# Side-chain replacements in a nanobody against a Caulobacter iron chaperone

Target, an iron chaperone from an unclassified Caulobacter: MVQSTAASVDDFLREVDLERRPALDRLRSLCRETFGADSELMAFGMPAYGDPKAPWIAFNSQKQHIALYAGQGAIERFGDRLGAASCGKGCIRWRRPDRMDFDVIADILADVKARKASGCA

Starting nanobody: EVQLQASGGGLVQAGGSLRLSCAASRSIFKDSISGWYRQAPGKQRELVASIESDDDTNYPDSVKGRFAISRDNAENTVYLQMNSLKPEDTAVYYCNTLTSNMEAFWGQGTQVTVSS

Predicted starting complex, target first:
Amino acid sequence: MVQSTAASVDDFLREVDLERRPALDRLRSLCRETFGADSELMAFGMPAYGDPKAPWIAFNSQKQHIALYAGQGAIERFGDRLGAASCGKGCIRWRRPDRMDFDVIADILADVKARKASGCA
Amino acid sequence: EVQLQASGGGLVQAGGSLRLSCAASRSIFKDSISGWYRQAPGKQRELVASIESDDDTNYPDSVKGRFAISRDNAENTVYLQMNSLKPEDTAVYYCNTLTSNMEAFWGQGTQVTVSS
């Protein structure tokens, strides 16, 4: 597993813009709470949760926005509740950290976890 | 089943350029995250370029300004342009992709050797 030897999520968060750090810290906390701290790794240059070959969740701080990669199914199921967020296939993007709805995000993470558990993954 | 093929490596003199290609057997790069990594003997694999689903790119300081990642969805290919190559860039280079369905694929490596 190649990605497990990359820089830590702690290092990643030290490098993000200070304006975004509180929101990314909160997102990390939700991910760790939902999937367990032992599922946390760096994959594709970003914080991820699950298996490097098939991560369940990943997030990043991009030039224009914060992105949450939750998979196409989750985006489709939660599209109505995402409000001002921009959605691509498999990802949700927020230009402004203060527009992130962490109640919806928590529900998305729980949904991803529940689907992995029911499929034995 | 998706196969990634990394190619374009070889022997080049310091200061030279190479362009690596990561081709897919089917269309997978649209809305995906792709990256190029390298691994020298006895060292850990390190990310040298990434391109996000919105085409945002990222590079470590060691290659910033010298390397450029790009994606061509029509050709089902991700590229790494490497300029001003140095002997310390010598490594096996690998590409990977995370799709919008959260499936990860890795290519076989291609050797880059930069002579002084």

Numbering is sequential along each chain. All structures and binding effects here are computed and would need testing in the laboratory.

The site is mostly loops and strands. The binder's Ile33, Asn96 and Leu98 gather around target Phe44, while its CDR2 loop makes polar contacts with target Asn60, Gln62, Lys63, Tyr69 and Arg93. Each trial modifies the working design, the best binder so far.

## Trial 1: D54R/L98M

Q: Is D54R/L98M predicted to improve on the working design?

A: No, it is a large step backward, with no reliable pose. The binder's Asp54 (CDR2) grazes target Arg93, and its Leu98 (CDR3) rests on target Phe44 and Pro55. Arginine may repel Arg93, or flexible methionine may fit less snugly.

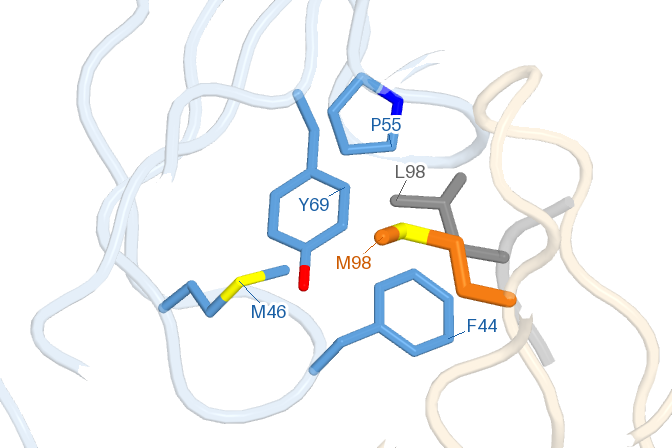
L98M beside target Phe44, Met46, Pro55 and Tyr69, with the old side chain gray, the new orange and target residues blue. Throughout, dashed lines are the polar contacts of just the one model drawn; some don't hold up in repeat predictions, and the text doesn't count them.

## Trial 2: T97Y/L98M

Q: Does T97Y/L98M undermine the working design's predicted binding?

A: Yes, severely, leaving the pose uncertain. In CDR3, Thr97 only brushes target Phe44, and tyrosine may be too bulky there. Two setbacks now share L98M, which casts suspicion on it without isolating it.

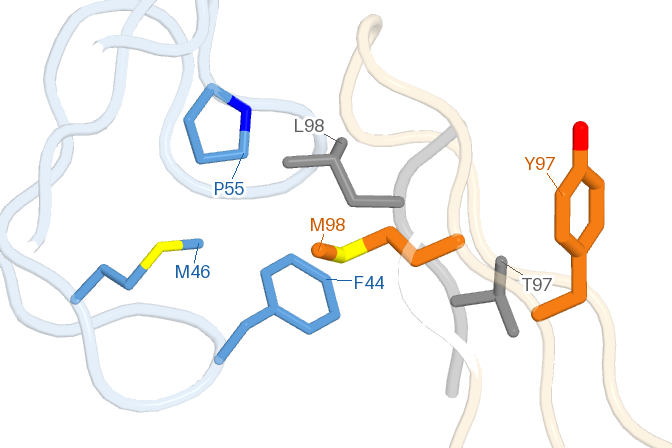
T97Y/L98M near target Phe44, Met46 and Pro55.

## Trial 3: N96G/S100H

Q: N96G/S100H: good or bad for binding?

A: Neither; predicted binding holds about steady. In CDR3, Gly96 gives up most of asparagine's contact with target Phe44, but the binder's Trp106 now meets that ring, perhaps compensating. His100 keeps serine's backbone hydrogen bond to target Gln72 and packing against Lys89. Neither replacement is kept.

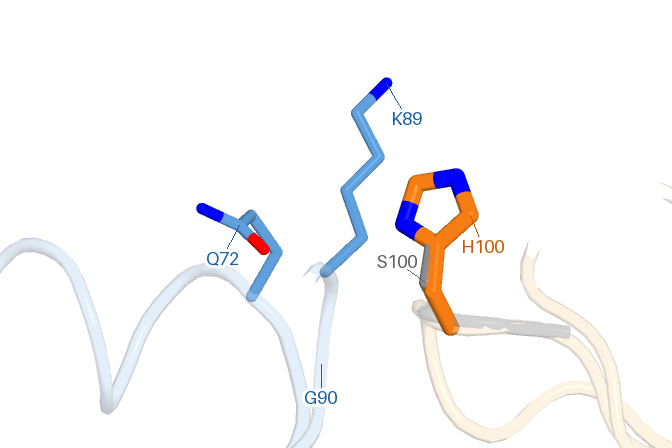
S100H beside target Gln72, Lys89 and Gly90.

## Trial 4: E52R/D56S

Q: Should E52R/D56S improve on the working design?

A: No, it is predicted to be far worse, without a dependable pose. In CDR2, Glu52 hydrogen-bonds to target Asn60, Gln62 and Tyr69, and Asp56 forms a salt bridge with target Lys63. Trading both acids away and adding a positive charge probably suits this patch poorly.

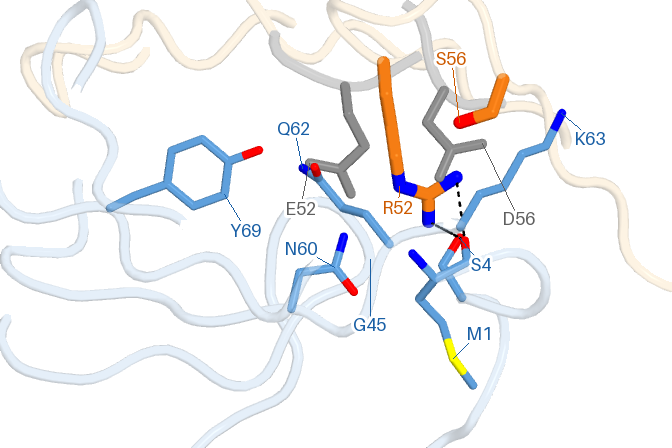
E52R/D56S near target Asn60, Gln62, Lys63 and Tyr69.

## Trial 5: S100P/A104Q

Q: Does S100P/A104Q undercut the working design?

A: No, it improves predicted binding, and both replacements are kept. Pro100 preserves serine's contacts with target Gln72 and Lys89 and may stiffen CDR3. Gln104 hydrogen-bonds to the backbone of target Lys53, as alanine did, but loses the packing there. The binder's Leu47 gains contact with target Phe44, while its Asp56 loses the salt bridge, so that bridge appears dispensable.

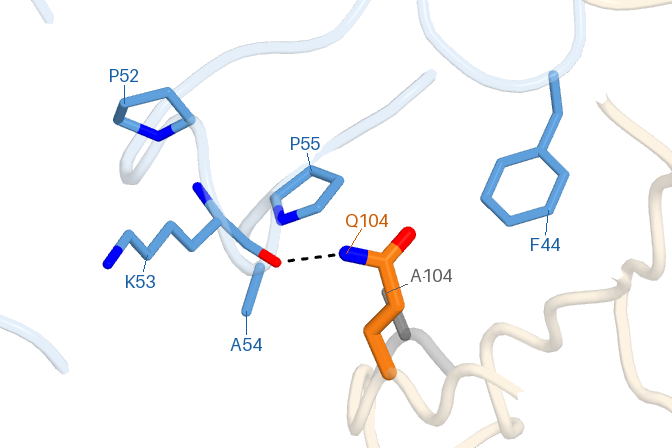
A104Q beside target Pro52, Lys53, Ala54 and Pro55.

## Trial 6: I33F/S34A

Q: Is I33F/S34A a good idea for binding?

A: No, predicted binding drops sharply and no trustworthy pose emerges. In CDR1, Ile33 nestles against target Phe44, Met46 and Tyr69, where a rigid ring may not fit. The binder's Ser34 hardly reaches the target, though its replacement could also matter.

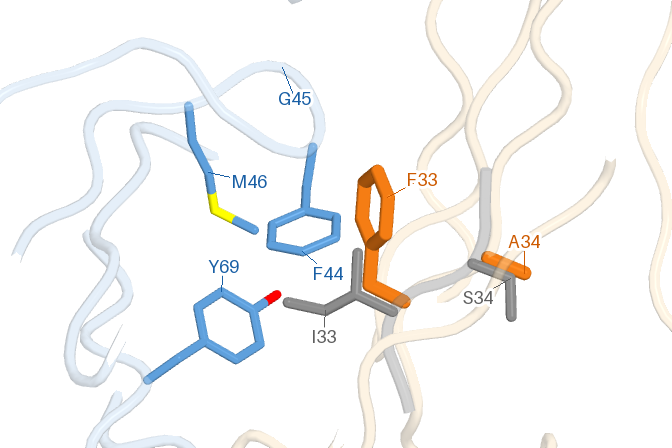
I33F/S34A near target Phe44, Met46 and Tyr69.

## Trial 7: N58D/L98F

Q: Is N58D/L98F expected to beat the working design?

A: No, it falls far behind and adopts a different pose. In CDR2, Asp58 trades asparagine's contact with target Gln3 for a salt bridge to Lys63. The binder's Phe98 keeps target Phe44 but exchanges Pro55 for Met1, Met46 and Tyr69. These attractive contacts apparently cannot make up for the altered fit.

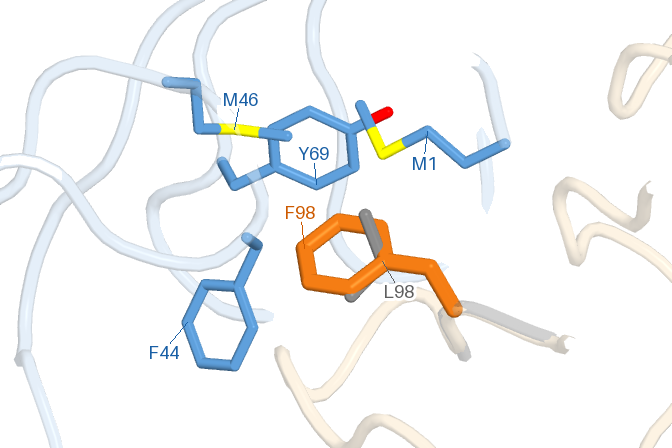
L98F with target Met1, Phe44, Met46 and Tyr69, the old binder laid onto the new pose.

## Trial 8: E52S/Q104M

Q: Does E52S/Q104M undermine predicted binding?

A: Yes, heavily, and the pose is unresolved. Serine is probably too short to reproduce the three hydrogen bonds of the binder's Glu52. Methionine also removes the polar side chain of its Gln104, beside target Lys53, so the cause remains ambiguous.

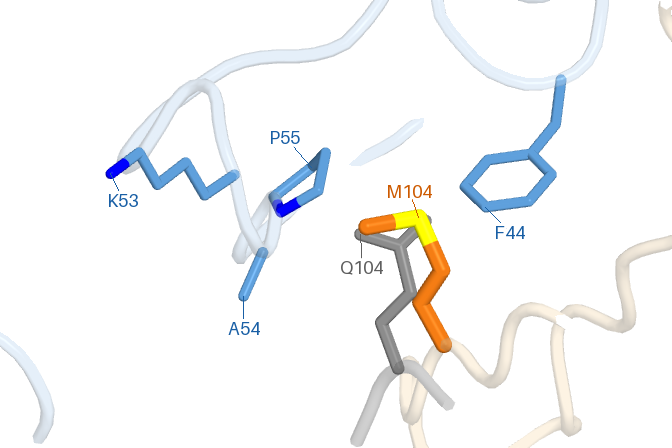
Q104M near target Phe44, Lys53, Ala54 and Pro55.

## Trial 9: D54Q/D56E

Q: D54Q/D56E: helpful or harmful?

A: Helpful; predicted affinity rises, and both replacements carry forward. In CDR2, Gln54 lies against target Arg93 as aspartate did. Glu56 keeps the hydrogen bond to target Lys63's backbone and adds packing on Gln62 and Lys63, plausibly through its longer reach. The binder's Gln104 gains contact with target Ala54, although its Ser53 loses a hydrogen bond to Arg93.

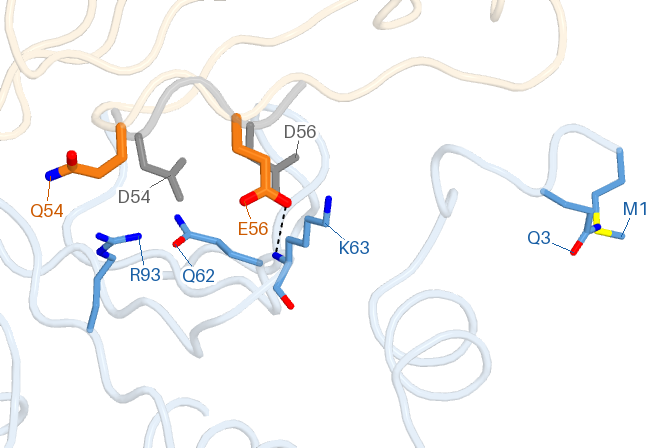
D54Q/D56E beside target Gln62, Lys63 and Arg93.

## Trial 10: S53G/Y59F

Q: Is S53G/Y59F a predicted improvement on the working design?

A: No, it is a major step backward. The binder's Ser53 skims target Tyr69 and Cys91, whereas glycine makes no lasting contact. Its Phe59, like tyrosine, only brushes the target's N-terminus, and its Gln104 leaves target Ala54. These small changes hardly explain the loss; glycine may loosen CDR2.

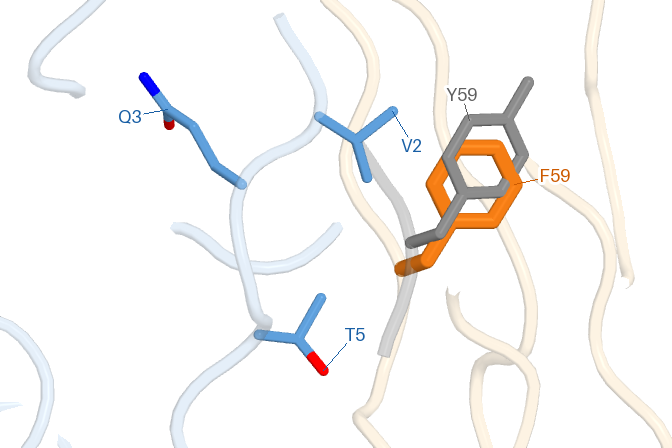
Y59F near target Val2, Gln3 and Thr5.

## Trial 11: I33M/E52D

Q: Does I33M/E52D weaken the working design?

A: Yes, greatly, in a prediction that finds no convincing pose. Methionine lacks the branched shape that the binder's Ile33 presents to target Phe44, Met46 and Tyr69. Aspartate keeps the charge of its Glu52 but is one carbon shorter. Either could spoil the fit.

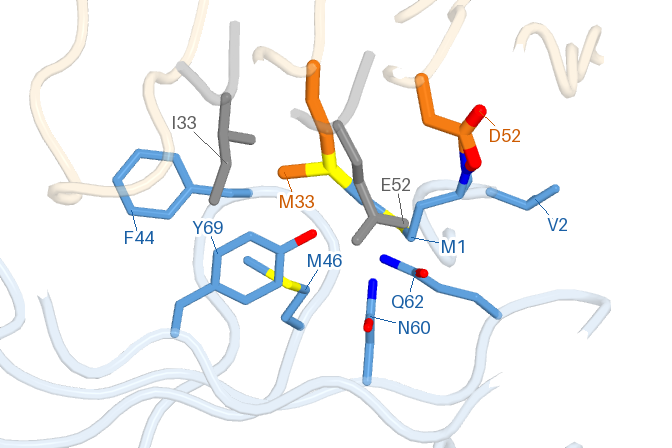
I33M/E52D near target Phe44, Met46, Asn60, Gln62 and Tyr69.

## Trial 12: E52D/Q54D

Q: Is E52D/Q54D good or bad for binding?

A: Bad; predicted binding falls steeply. The binder's Asp52 loses all three hydrogen bonds, and its Ser50 lets go of target Phe44, although its Asp54 gains a salt bridge with target Arg93. Earlier working designs tolerate Asp54, so the shortened side chain at 52 is the likelier cause.

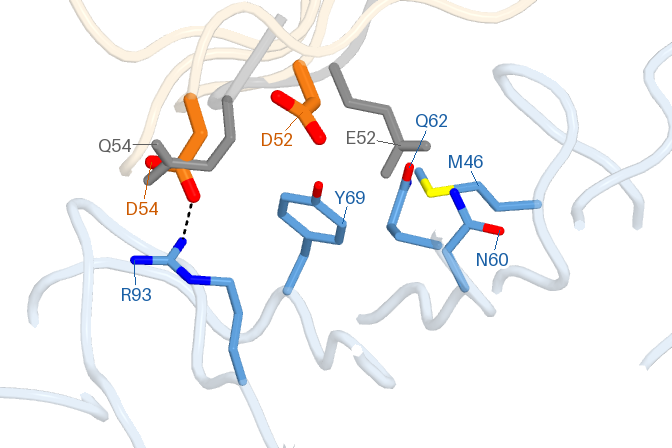
E52D/Q54D beside target Asn60, Gln62, Tyr69 and Arg93.

## Trial 13: S53G/E56L

Q: Would S53G/E56L improve on the working design?

A: No, it is computed to be much worse, with no settled pose. Leucine puts a greasy side chain where the binder's Glu56 meets polar target Gln62 and Lys63. S53G also accompanies the loss in trial 10, so either replacement may be responsible.

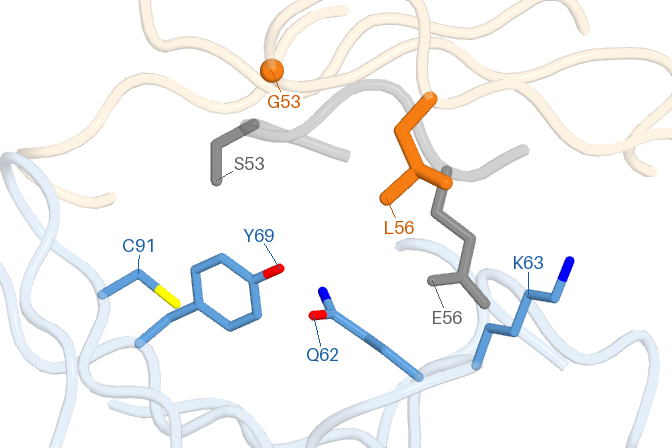
S53G/E56L near target Gln62, Lys63, Tyr69 and Cys91.

## Trial 14: S34G/G35Y

Q: Does S34G/G35Y erode predicted binding?

A: Yes, drastically, and no credible pose remains. The binder's Ser34 and Gly35, in CDR1, both lie just within reach of target Phe44. Putting a large ring where there was no side chain probably crowds the interface.

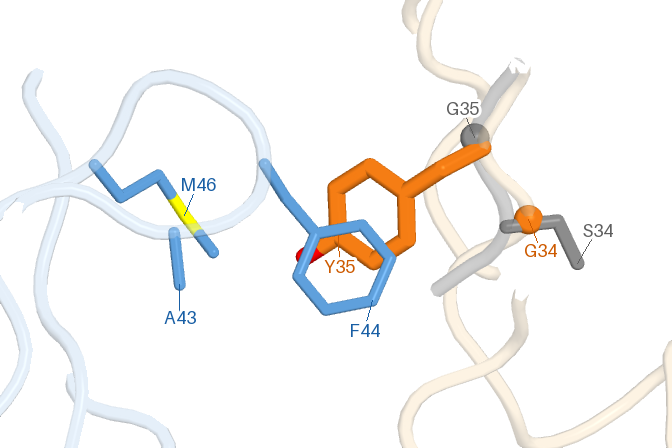
S34G/G35Y near target Ala43, Phe44 and Met46, the variant laid onto the earlier design's pose.

## Trial 15: S34G/E56D

Q: S34G/E56D: good idea or bad?

A: Good; predicted affinity rises, and both replacements stay. The binder's Gly34 still only grazes target Phe44, and its acceptance here points to Tyr35 as the problem in trial 14. The restored Asp56 keeps target Gln62 and the hydrogen bond to Lys63's backbone, but stops packing on Lys63.

The binder's Ile33 loses target Met46. However, its Glu52 now packs on target Asn60, its Asn58 hydrogen-bonds to Asn60, and its Ser53 backbone bonds to Tyr69. A subtle reseating of CDR2 may explain the gain.

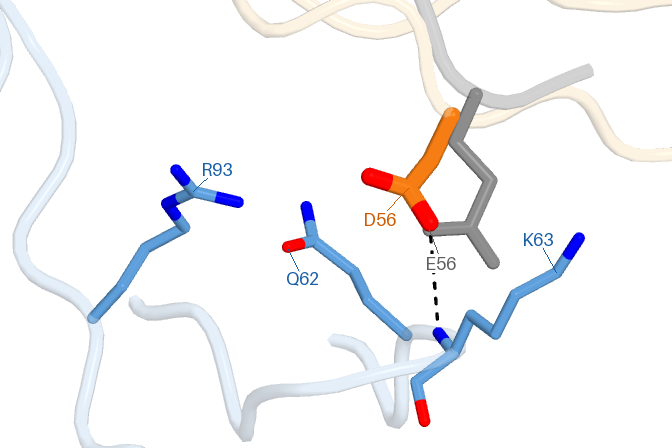
E56D beside target Gln62, Lys63 and Arg93.

## Trial 16: E52Q/P100E

Q: Is E52Q/P100E predicted to surpass the working design?

A: No, it is far worse, and the pose shifts. The binder's Gln52 retains only the hydrogen bond to target Tyr69. Its Glu100 gains a salt bridge with target Arg93 and hydrogen bonds to the backbone from Lys89 to Cys91, but its Leu47 and Ser50 leave target Phe44. The new contacts seem poor compensation.

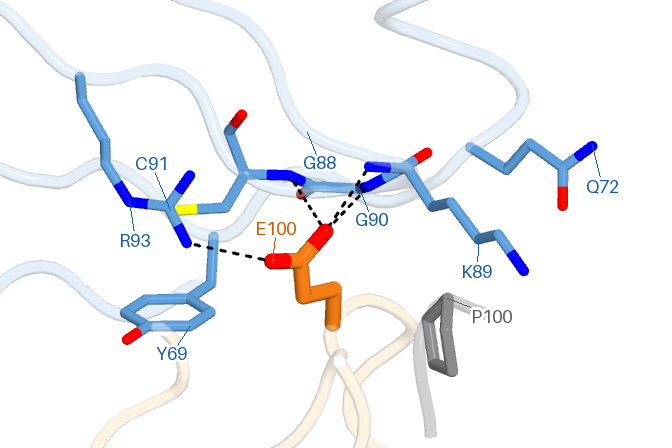
P100E beside target Tyr69, Gln72, Lys89, Gly90, Cys91 and Arg93.

## What the target wants

The best design, from trial 15, carries S34G/D54Q/S100P/A104Q. It has a confidently modelled interface and is predicted to bind far better than the start.

Final sequence: EVQLQASGGGLVQAGGSLRLSCAASRSIFKDSIGGWYRQAPGKQRELVASIESQDDTNYPDSVKGRFAISRDNAENTVYLQMNSLKPEDTAVYYCNTLTPNMEQFWGQGTQVTVSS

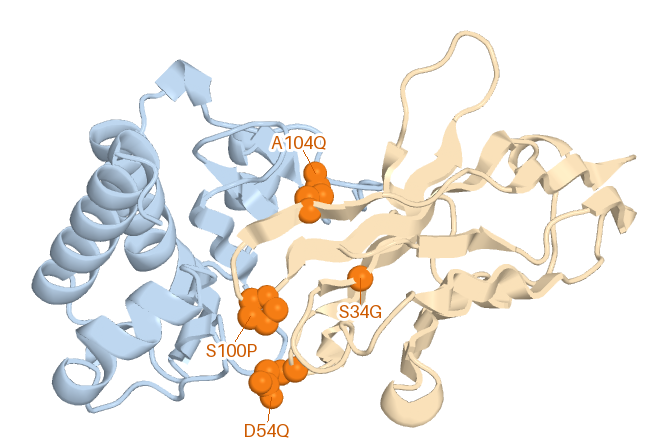
The final complex, with the target pale blue, the binder pale orange and side chains that differ from the start as orange spheres.

Because replacements come in pairs, single-position preferences are inferences. The predictions favor enclosing target Phe44 with the binder's branched, hydrophobic Ile33, Leu47 and Leu98, while its Tyr37 and Ser50 hydrogen-bond to that residue's backbone. Its Met102 supplies further hydrophobic contact with target Trp56, Ile57 and Tyr69.

On the polar side, they favor glutamate at binder position 52, with the length and charge to engage target Asn60, Gln62 and Tyr69. Serine at 53 and an acid at 56 accompany every improvement. Proline at 100 and glutamine at 104 work together in CDR3, while glycine at 34 and glutamine at 54 each arrive in an improving pair.

The predictions discourage methionine or phenylalanine at binder positions 33 and 98, bulky rings at 35 and 97, glycine at 53, and pursuing salt bridges at the expense of the Phe44 packing or the Glu52 hydrogen bonds.